User: A methionine at the very start of the target chain lies in the middle of this binding site. The target is a DUF6884 domain-containing protein from Polyangiaceae, possibly a single domain of it, and the binder is a 91-residue minibinder.

Target: MFTEKQQGAKRVALVGCASLKSKKPAPAKDFYTSALFRAAYEYAEKTCDVVIIVSAFYGAVAPKTVLHPYDRNLRKFRKSEREDWGARTIGELLPSFRPLPQLVILAGEIYADALLHGAHWHNLPLPEQPLRRIRGCGVRVKWLKDNTPQQREENPMRGTA

Starting binder: QNIVDRIPVNEIKNPHVRRVKEAYLRYAARTGGRLTPGGVANILASFLSDSPDASPEARAFAWEKFDEYTKKDLSDRAAARILYEFLKRFK

The predicted pose of the binder on its target:
């Protein structure tokens, strides 16, 4: 169960899982091994107050939580099942964050669409989607690396003012 | 109503196990009471990560159930029973 700090978090990243997964138990941040996941996680760590990893099986997971290997892919489900997953996953994290934060979605299209549905279902403000208009895994990785600060931003809005 | 609700948090003396029950209560509040195999797995994964000082027996139980999740397609009812047995045995 995700229990990270609730008060004062302004930006919360939702980092989607990847198909390349560890075959051994590992912390969620290390469990997904694709270049895209690693770049998205690093971007999230440097630009958001809290990082949540979203799993088709586990739901919303803290980065340090050790995950056991599993084989489940949201792509293999019907649209209604993906939407149900999105509503449940967003619902799981809401009690942990007061006031409600800006959500930032860093996931492939199937997961991002489901999470968008979940945010809409719960009447949340529209999540940011930095990767929405960027197509192709390699291009996304490059964009994430180019836009990851060298130091974690204390407040991204303050850092640009 | 699921069977995990039959064990009140105030009957749990072990602080590591009490935190597991409290995680269940937060989960249930967010999901409308539905407890899935993935939800139980998340709760037990959090226990293992957050309670390195819990008894070896409780930790072994939680670890063995992870192995079960990856090899079985459990029902919601079966998953809830696993969490119930954990709480009952180690409270």
């Amino acid at each position: 169960m995700f229990t990270e700090k609730q008060q004062g978090a302004k930006r919360v990243a939702l980092v989607g899982c990847a198909s390349l997964k560890s075959k051994k138990p590992a912390p969620a941040k290390d469990f997904y091994t694709s270049a895209l996941f690693r770049a998205a996680y690093e971007y999230a760590e440097k630009t958001c107050d809290v990082v949540i990893i979203v799993s088709a099986f586990y739901g919303a997971v803290a980065p340090k939580t050790v995950l056991h290997p599993y084989d489940r892919n949201l792509r293999k489900f019907r649209k209604s099942e993906r939407e149900d997953w999105g509503a449940r996953t967003i619902g799981e994290l809401l009690p942990s964050f007061r006031p409600l934060p800006q959500l930032v979605i860093l996931a492939g299209e199937i997961y991002a669409d489901a999470l968008l549905h979940g945010a809409h279902w719960h009447n949340l403000p529209l999540p940011e989607q930095p990767l929405r208009r960027i197509r192709g895994c390699g291009v996304r990785v490059k964009w994430l690396k180019d836009n990851t600060p060298q130091q974690r931003e204390e407040n991204p809005m303050r850092g640009t003012a | 109503q699921n069977i995990v609700d039959r064990i009140p948090v105030n009957e749990i003396k072990n602080p590591h196990v009490r935190r597991v029950k409290e995680a269940y209560l937060r989960y249930a509040a967010r999901t409308g009471g539905r407890l899935t195999p993935g939800g139980v797995a998340n709760i037990l994964a959090s226990f293992l990560s957050d309670s390195p000082d819990a008894s070896p027996e409780a930790r072994a139980f939680a670890w063995e159930k992870f192995d079960e999740y990856t090899k079985k397609d459990l029902s919601d009812r079966a998953a809830a029973r696993i969490l119930y047995e954990f709480l009952k045995r180690f409270k």

How do they meet?

Model: Binder helices 1 and 2 gather around target Met1. Helix 2 also meets the target loop carrying Phe57 and Tyr58, while helix 3 rests on target Pro25, His68 and Pro69. All structures and binding effects here are computed and would need experiments to confirm them. Each step makes a replacement in the parent sequence, meaning the best binder so far.

User: Would p.Ala45Ser make the binder lose grip?

Model: Yes, its predicted grip loosens sharply. Ala45 on helix 2 grazes target Thr65 and Val66, and serine leaves no reliable binding mode. A hydroxyl may be hard to bury there.

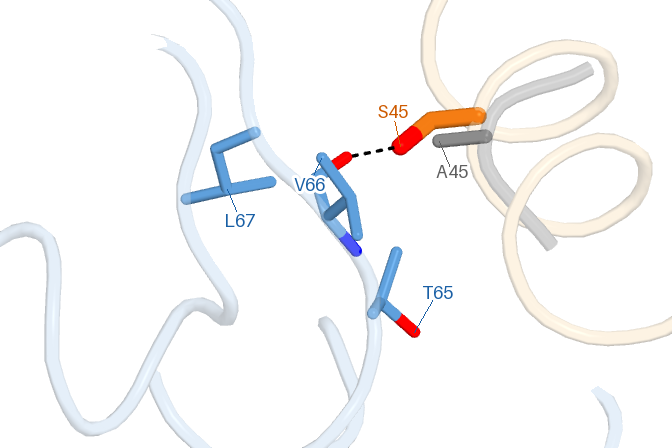
The p.Ala45Ser site by target Thr65, Val66 and Leu67, with the old side chain gray, the new one orange and target residues blue. Each close-up shows one of several predicted models, with close polar atoms joined by dashes; the text goes by what most predictions agree on, which may be fewer bonds.

User: Could p.Ala45Met give a tighter hold?

Model: No, a far looser hold is predicted, with no dependable placement. Taken with serine, this suggests that the space beside target Thr65 and Val66 suits something small and nonpolar.

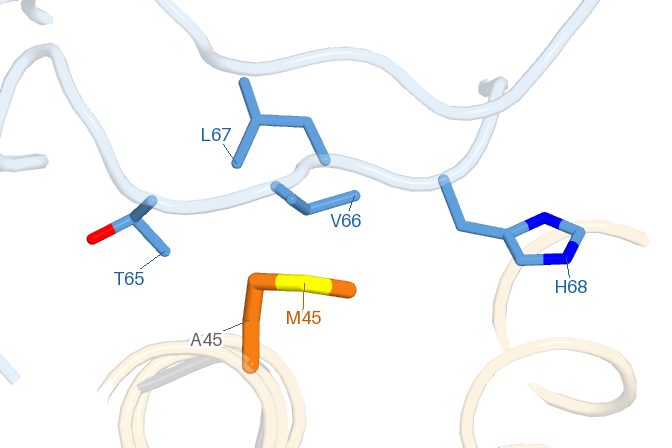
The p.Ala45Met variant laid onto the parent's pose, near target Thr65 to His68.

User: How does p.Arg34Asp stack up against the parent sequence?

Model: Behind it in predicted binding. Binder loop residue Arg34 sits near the like-charged target Arg88, so an acid might seem helpful, yet the binder's placement becomes uncertain. The contacts do not explain why.

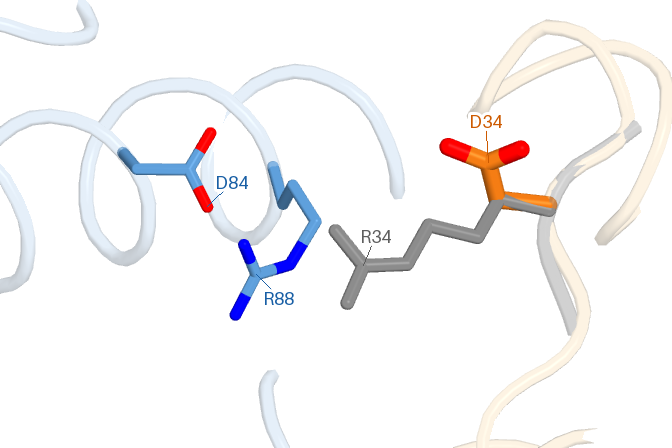
The p.Arg34Asp variant on the parent's pose, with target Asp84 and Arg88.

User: How does p.Thr70Leu affect the bound state?

Model: The modelled complex is strongly destabilised. Thr70 on helix 3 rests against target Pro69, whereas leucine yields no convincing arrangement, perhaps because it is bulkier or lacks the hydroxyl.

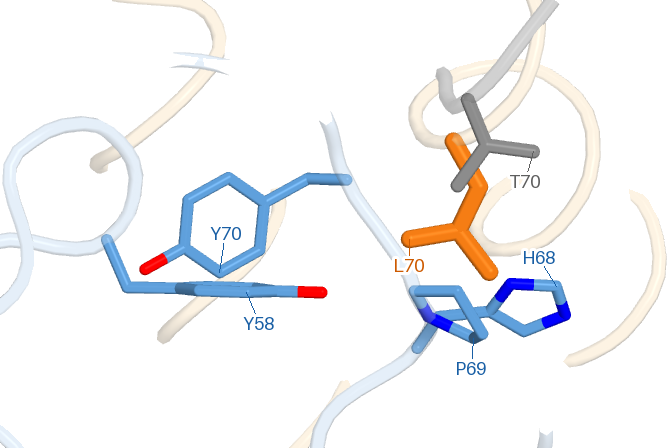
The p.Thr70Leu variant on the parent's pose, with target His68, Pro69 and Tyr70.

User: Does p.Asp50Gln weaken the interaction?

Model: Yes, greatly, and the prediction no longer places the binder reliably. Asp50 on helix 2 has no persistent target contact here, so the cause is unclear, though its charge may complement nearby target Lys64.

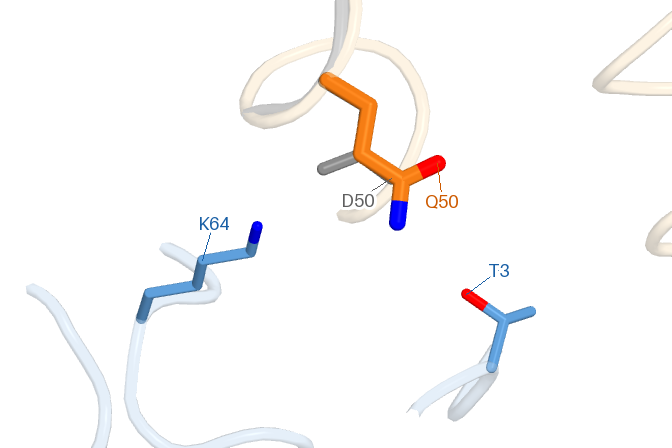
The p.Asp50Gln variant on the parent's pose, with target Thr3 and Lys64.

User: Would a p.Ser49Asn variant lose grip?

Model: Yes, a much looser grip is expected. Ser49 on helix 2 hydrogen-bonds to the backbone of target Val66. Asparagine gives no trustworthy docking and may be too long to make that bond.

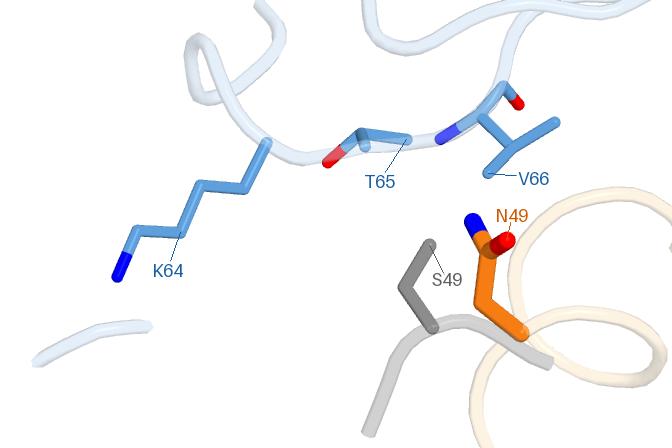
The p.Ser49Asn site beside target Lys64, Thr65 and Val66.

User: Could p.Arg34Glu tighten the hold?

Model: No, the computed hold stays similar, and the parent sequence stands. Glutamate removes the like charge near target Arg88 but finds no lasting partner, and binder Arg30 loses contact with target Met1. Since aspartate fares worse, charge alone seems not to govern this position.

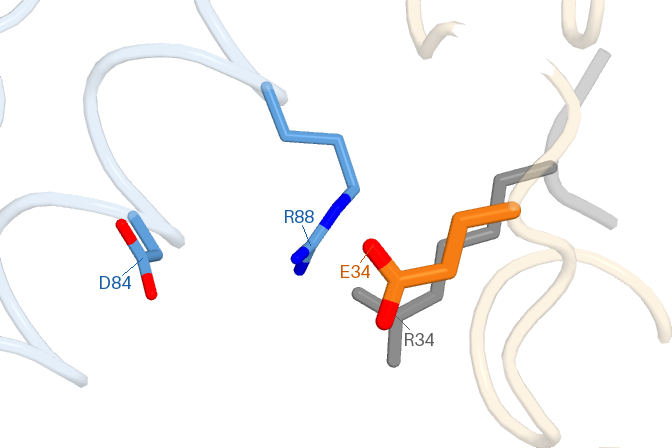
The p.Arg34Glu site with target Asp84 and Arg88.

User: How does p.Ser46Ala compare with the parent sequence?

Model: Far behind in predicted binding. Ser46 on helix 2 hydrogen-bonds to the backbone of target Met1. Without the hydroxyl no clear binding mode emerges, suggesting that this bond helps seat the starting binder.

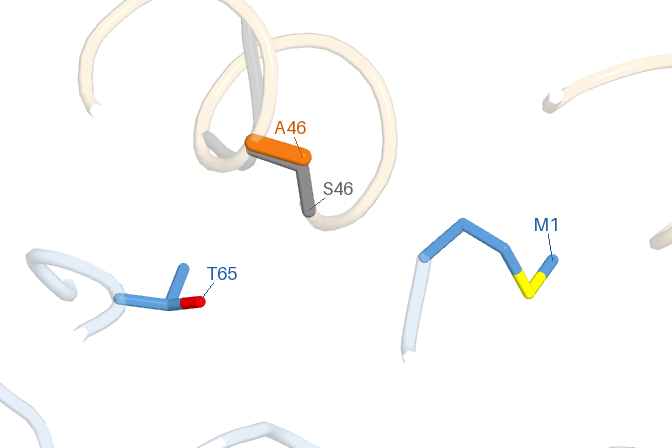
The p.Ser46Ala variant on the parent's pose, with target Met1 and Thr65.

User: What does p.Phe66Val do to the bound state?

Model: It is predicted to stabilise it greatly, and this variant becomes the parent sequence. Both side chains lean on target His68 from helix 3, but contacts shift elsewhere. Binder Arg30 trades target Met1 and Glu92 for Leu94, binder Thr31 gains target Arg88, and binder Asn42 settles against target Tyr58. The smaller residue may let the whole binder sit better.

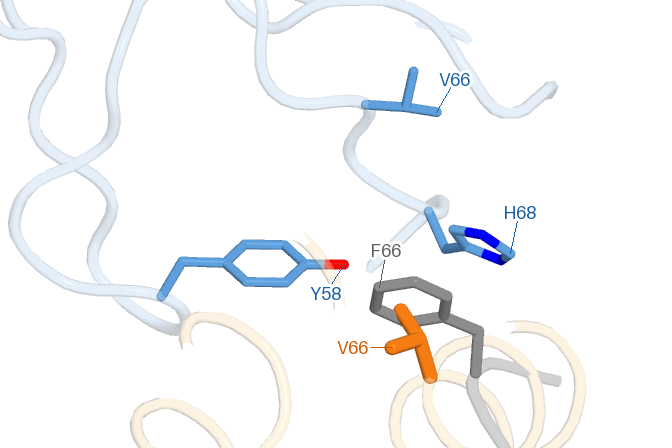
The p.Phe66Val site with target Tyr58, Val66 and His68.

User: Does p.Tyr69Met weaken the interaction?

Model: No, the modelled interaction tightens greatly, and the replacement is carried forward. Tyr69 on helix 3 presses against target Phe57, which methionine only brushes. Binder Thr70 now packs against that ring instead of target Pro69, so removing the tyrosine may make room for a better fit.

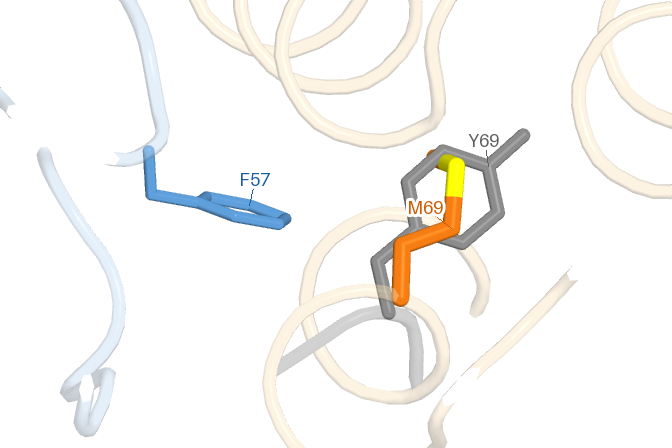
The p.Tyr69Met site beside target Phe57.

User: Would p.Asn42Asp loosen the grip?

Model: Yes, severely, according to the prediction. Asn42 on helix 2 hydrogen-bonds to the backbones of target Met1, Tyr58 and Ala60, while aspartate leaves the docking unresolved. It lacks the amide's hydrogen-bond donor and would probably bury a charge near backbone carbonyls.

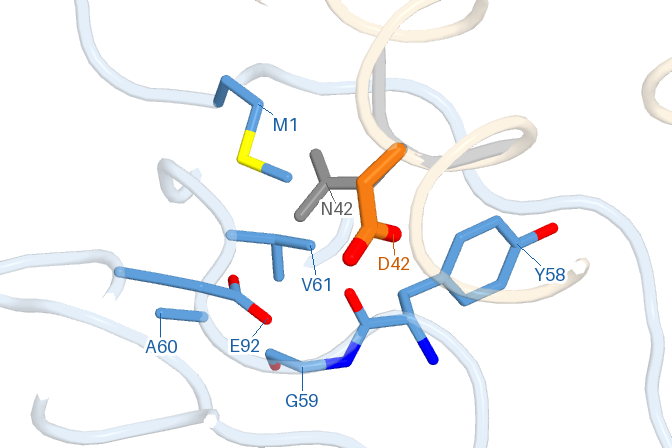
The p.Asn42Asp variant on the parent's pose, with target Met1, Tyr58 and Ala60.

User: Could p.Arg30Gly give a tighter hold?

Model: Yes, a tighter hold is predicted, and glycine joins the parent sequence. Arg30 on helix 1 lies against target Gly91, while glycine skims target Gly91, Glu92, Pro95 and His122. Binder Thr31 gains packing with target Glu92, and binder Thr36 with target Arg88. Losing the long side chain plausibly allows a closer approach to this target helix.

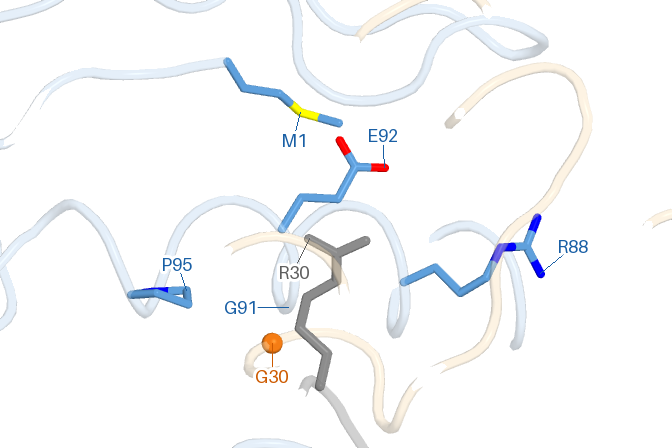
The p.Arg30Gly site with target Arg88, Gly91, Glu92 and Pro95.

User: Where does p.Tyr27Leu stand against the parent sequence?

Model: Roughly level in computed binding, so tyrosine stays. Either residue on helix 1 contacts target Met1 and Glu92, suggesting that the aromatic ring is dispensable.

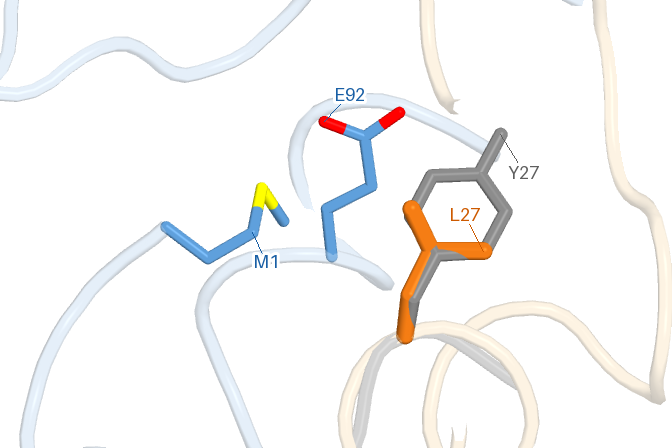
The p.Tyr27Leu site with target Met1 and Glu92.

User: How would you characterise the impact of p.Asn14Ser on the bound state?

Model: Its predicted stability is essentially unaltered, and serine is not kept. Neither residue in this binder loop makes steady contact with the target.

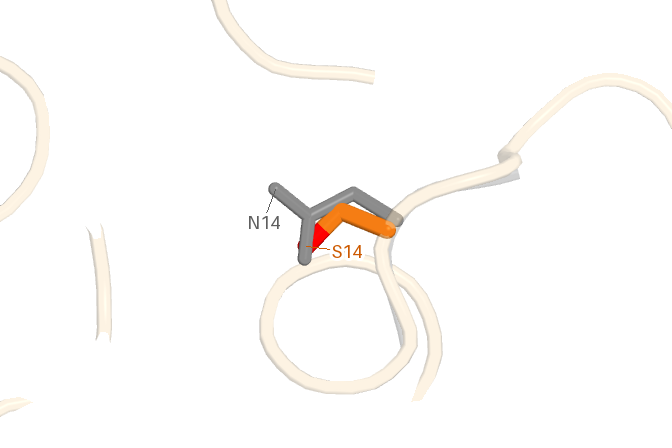
The p.Asn14Ser site, with no target residue close enough to draw.

User: Does p.Ala23Phe weaken the interaction?

Model: No, the computed interaction is about the same, and alanine stays. Ala23 on helix 1 just reaches target Met1, whereas phenylalanine lies against target Phe2 and Thr3. The added contact brings no clear benefit, perhaps because this patch is peripheral.

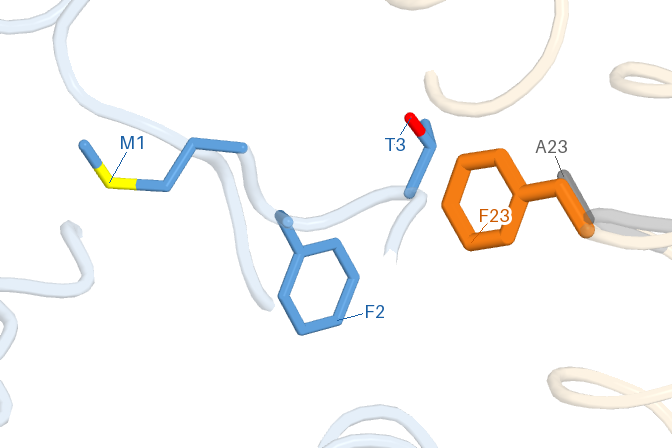
The p.Ala23Phe site with target Met1, Phe2 and Thr3.

User: In the current parent sequence, would p.Arg34Glu cost any grip?

Model: No, the expected grip is again similar, and arginine stays. Binder Arg34 now forms a salt bridge with target Asp84 while lying against target Arg88. Glutamate keeps neither contact, so lost attraction and relieved repulsion may cancel.

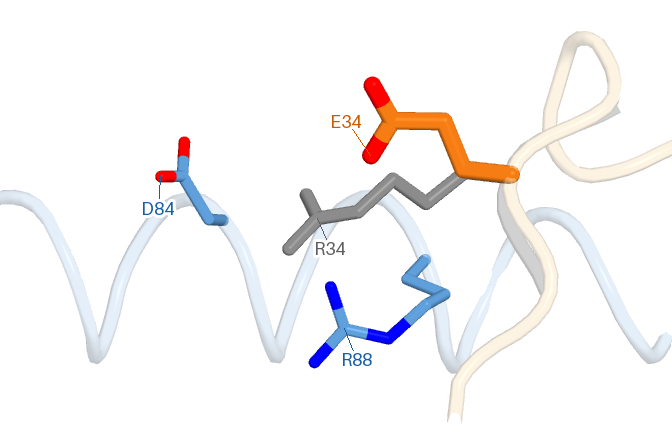
The p.Arg34Glu site near target Asp84 and Arg88.

User: Could p.Gly38Trp tighten the hold?

Model: No, the predicted hold is far looser. Gly38 on helix 2 lightly touches target Phe57 and Tyr58. Tryptophan reaches target Phe57, Arg72, Trp85 and Arg88, but binder Arg34 loses its salt bridge, and binder Pro37 and Asn42 lose their packing with target Phe57 and Tyr58, respectively. The large ring probably wedges the surfaces apart.

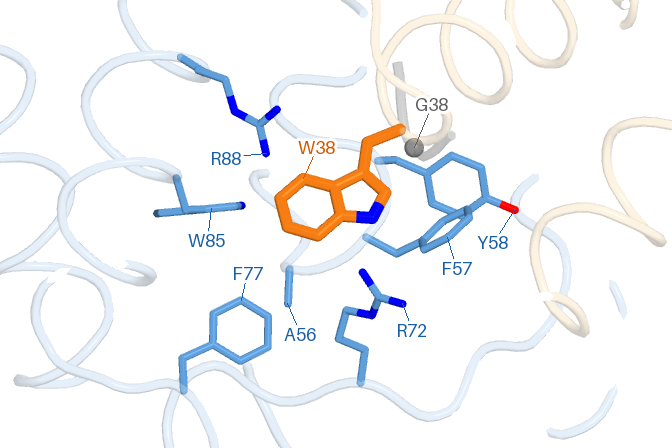
The p.Gly38Trp site with target Phe57, Tyr58, Arg72, Trp85 and Arg88.

User: Which design comes out best overall?

Model: The p.Arg30Gly/p.Phe66Val/p.Tyr69Met variant, which is far ahead of the start in predicted binding and has a confidently modelled interface.

Its sequence: QNIVDRIPVNEIKNPHVRRVKEAYLRYAAGTGGRLTPGGVANILASFLSDSPDASPEARAFAWEKVDEMTKKDLSDRAAARILYEFLKRFK

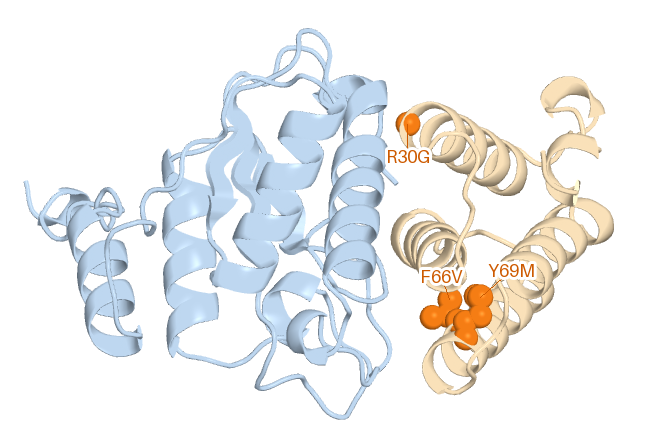
The final complex, with the target pale blue, the binder pale orange and the p.Arg30Gly/p.Phe66Val/p.Tyr69Met changes as orange spheres.

User: What does this target want from a binder?

Model: The predictions favor short polar side chains on helix 2 that bond to the target's loop backbone: Asn42 to target Tyr58 and Ala60, and Ser49 to target Val66. They also favor keeping binder Ser46, which bonds to target Met1 in the starting complex, and Asp50, which pairs with target Lys64 in the final one.

Around these, binder Pro37 and Ala41 cover target Phe57, and Tyr27 and Ile43 cover target Met1, with leucine serving about as well at position 27. Binder Trp63, Val66, Asp67 and Thr70 surround target His68, and Thr70 also bonds to the backbone of target Pro69.

Modest size is favored where the surfaces approach: glycine at binder positions 30 and 38, alanine at 45, valine at 66 and methionine at 69. The predictions argue against tryptophan at 38, serine or methionine at 45, leucine at 70, aspartate at 34 or 42, and disturbing the polar groups at 46, 49 and 50.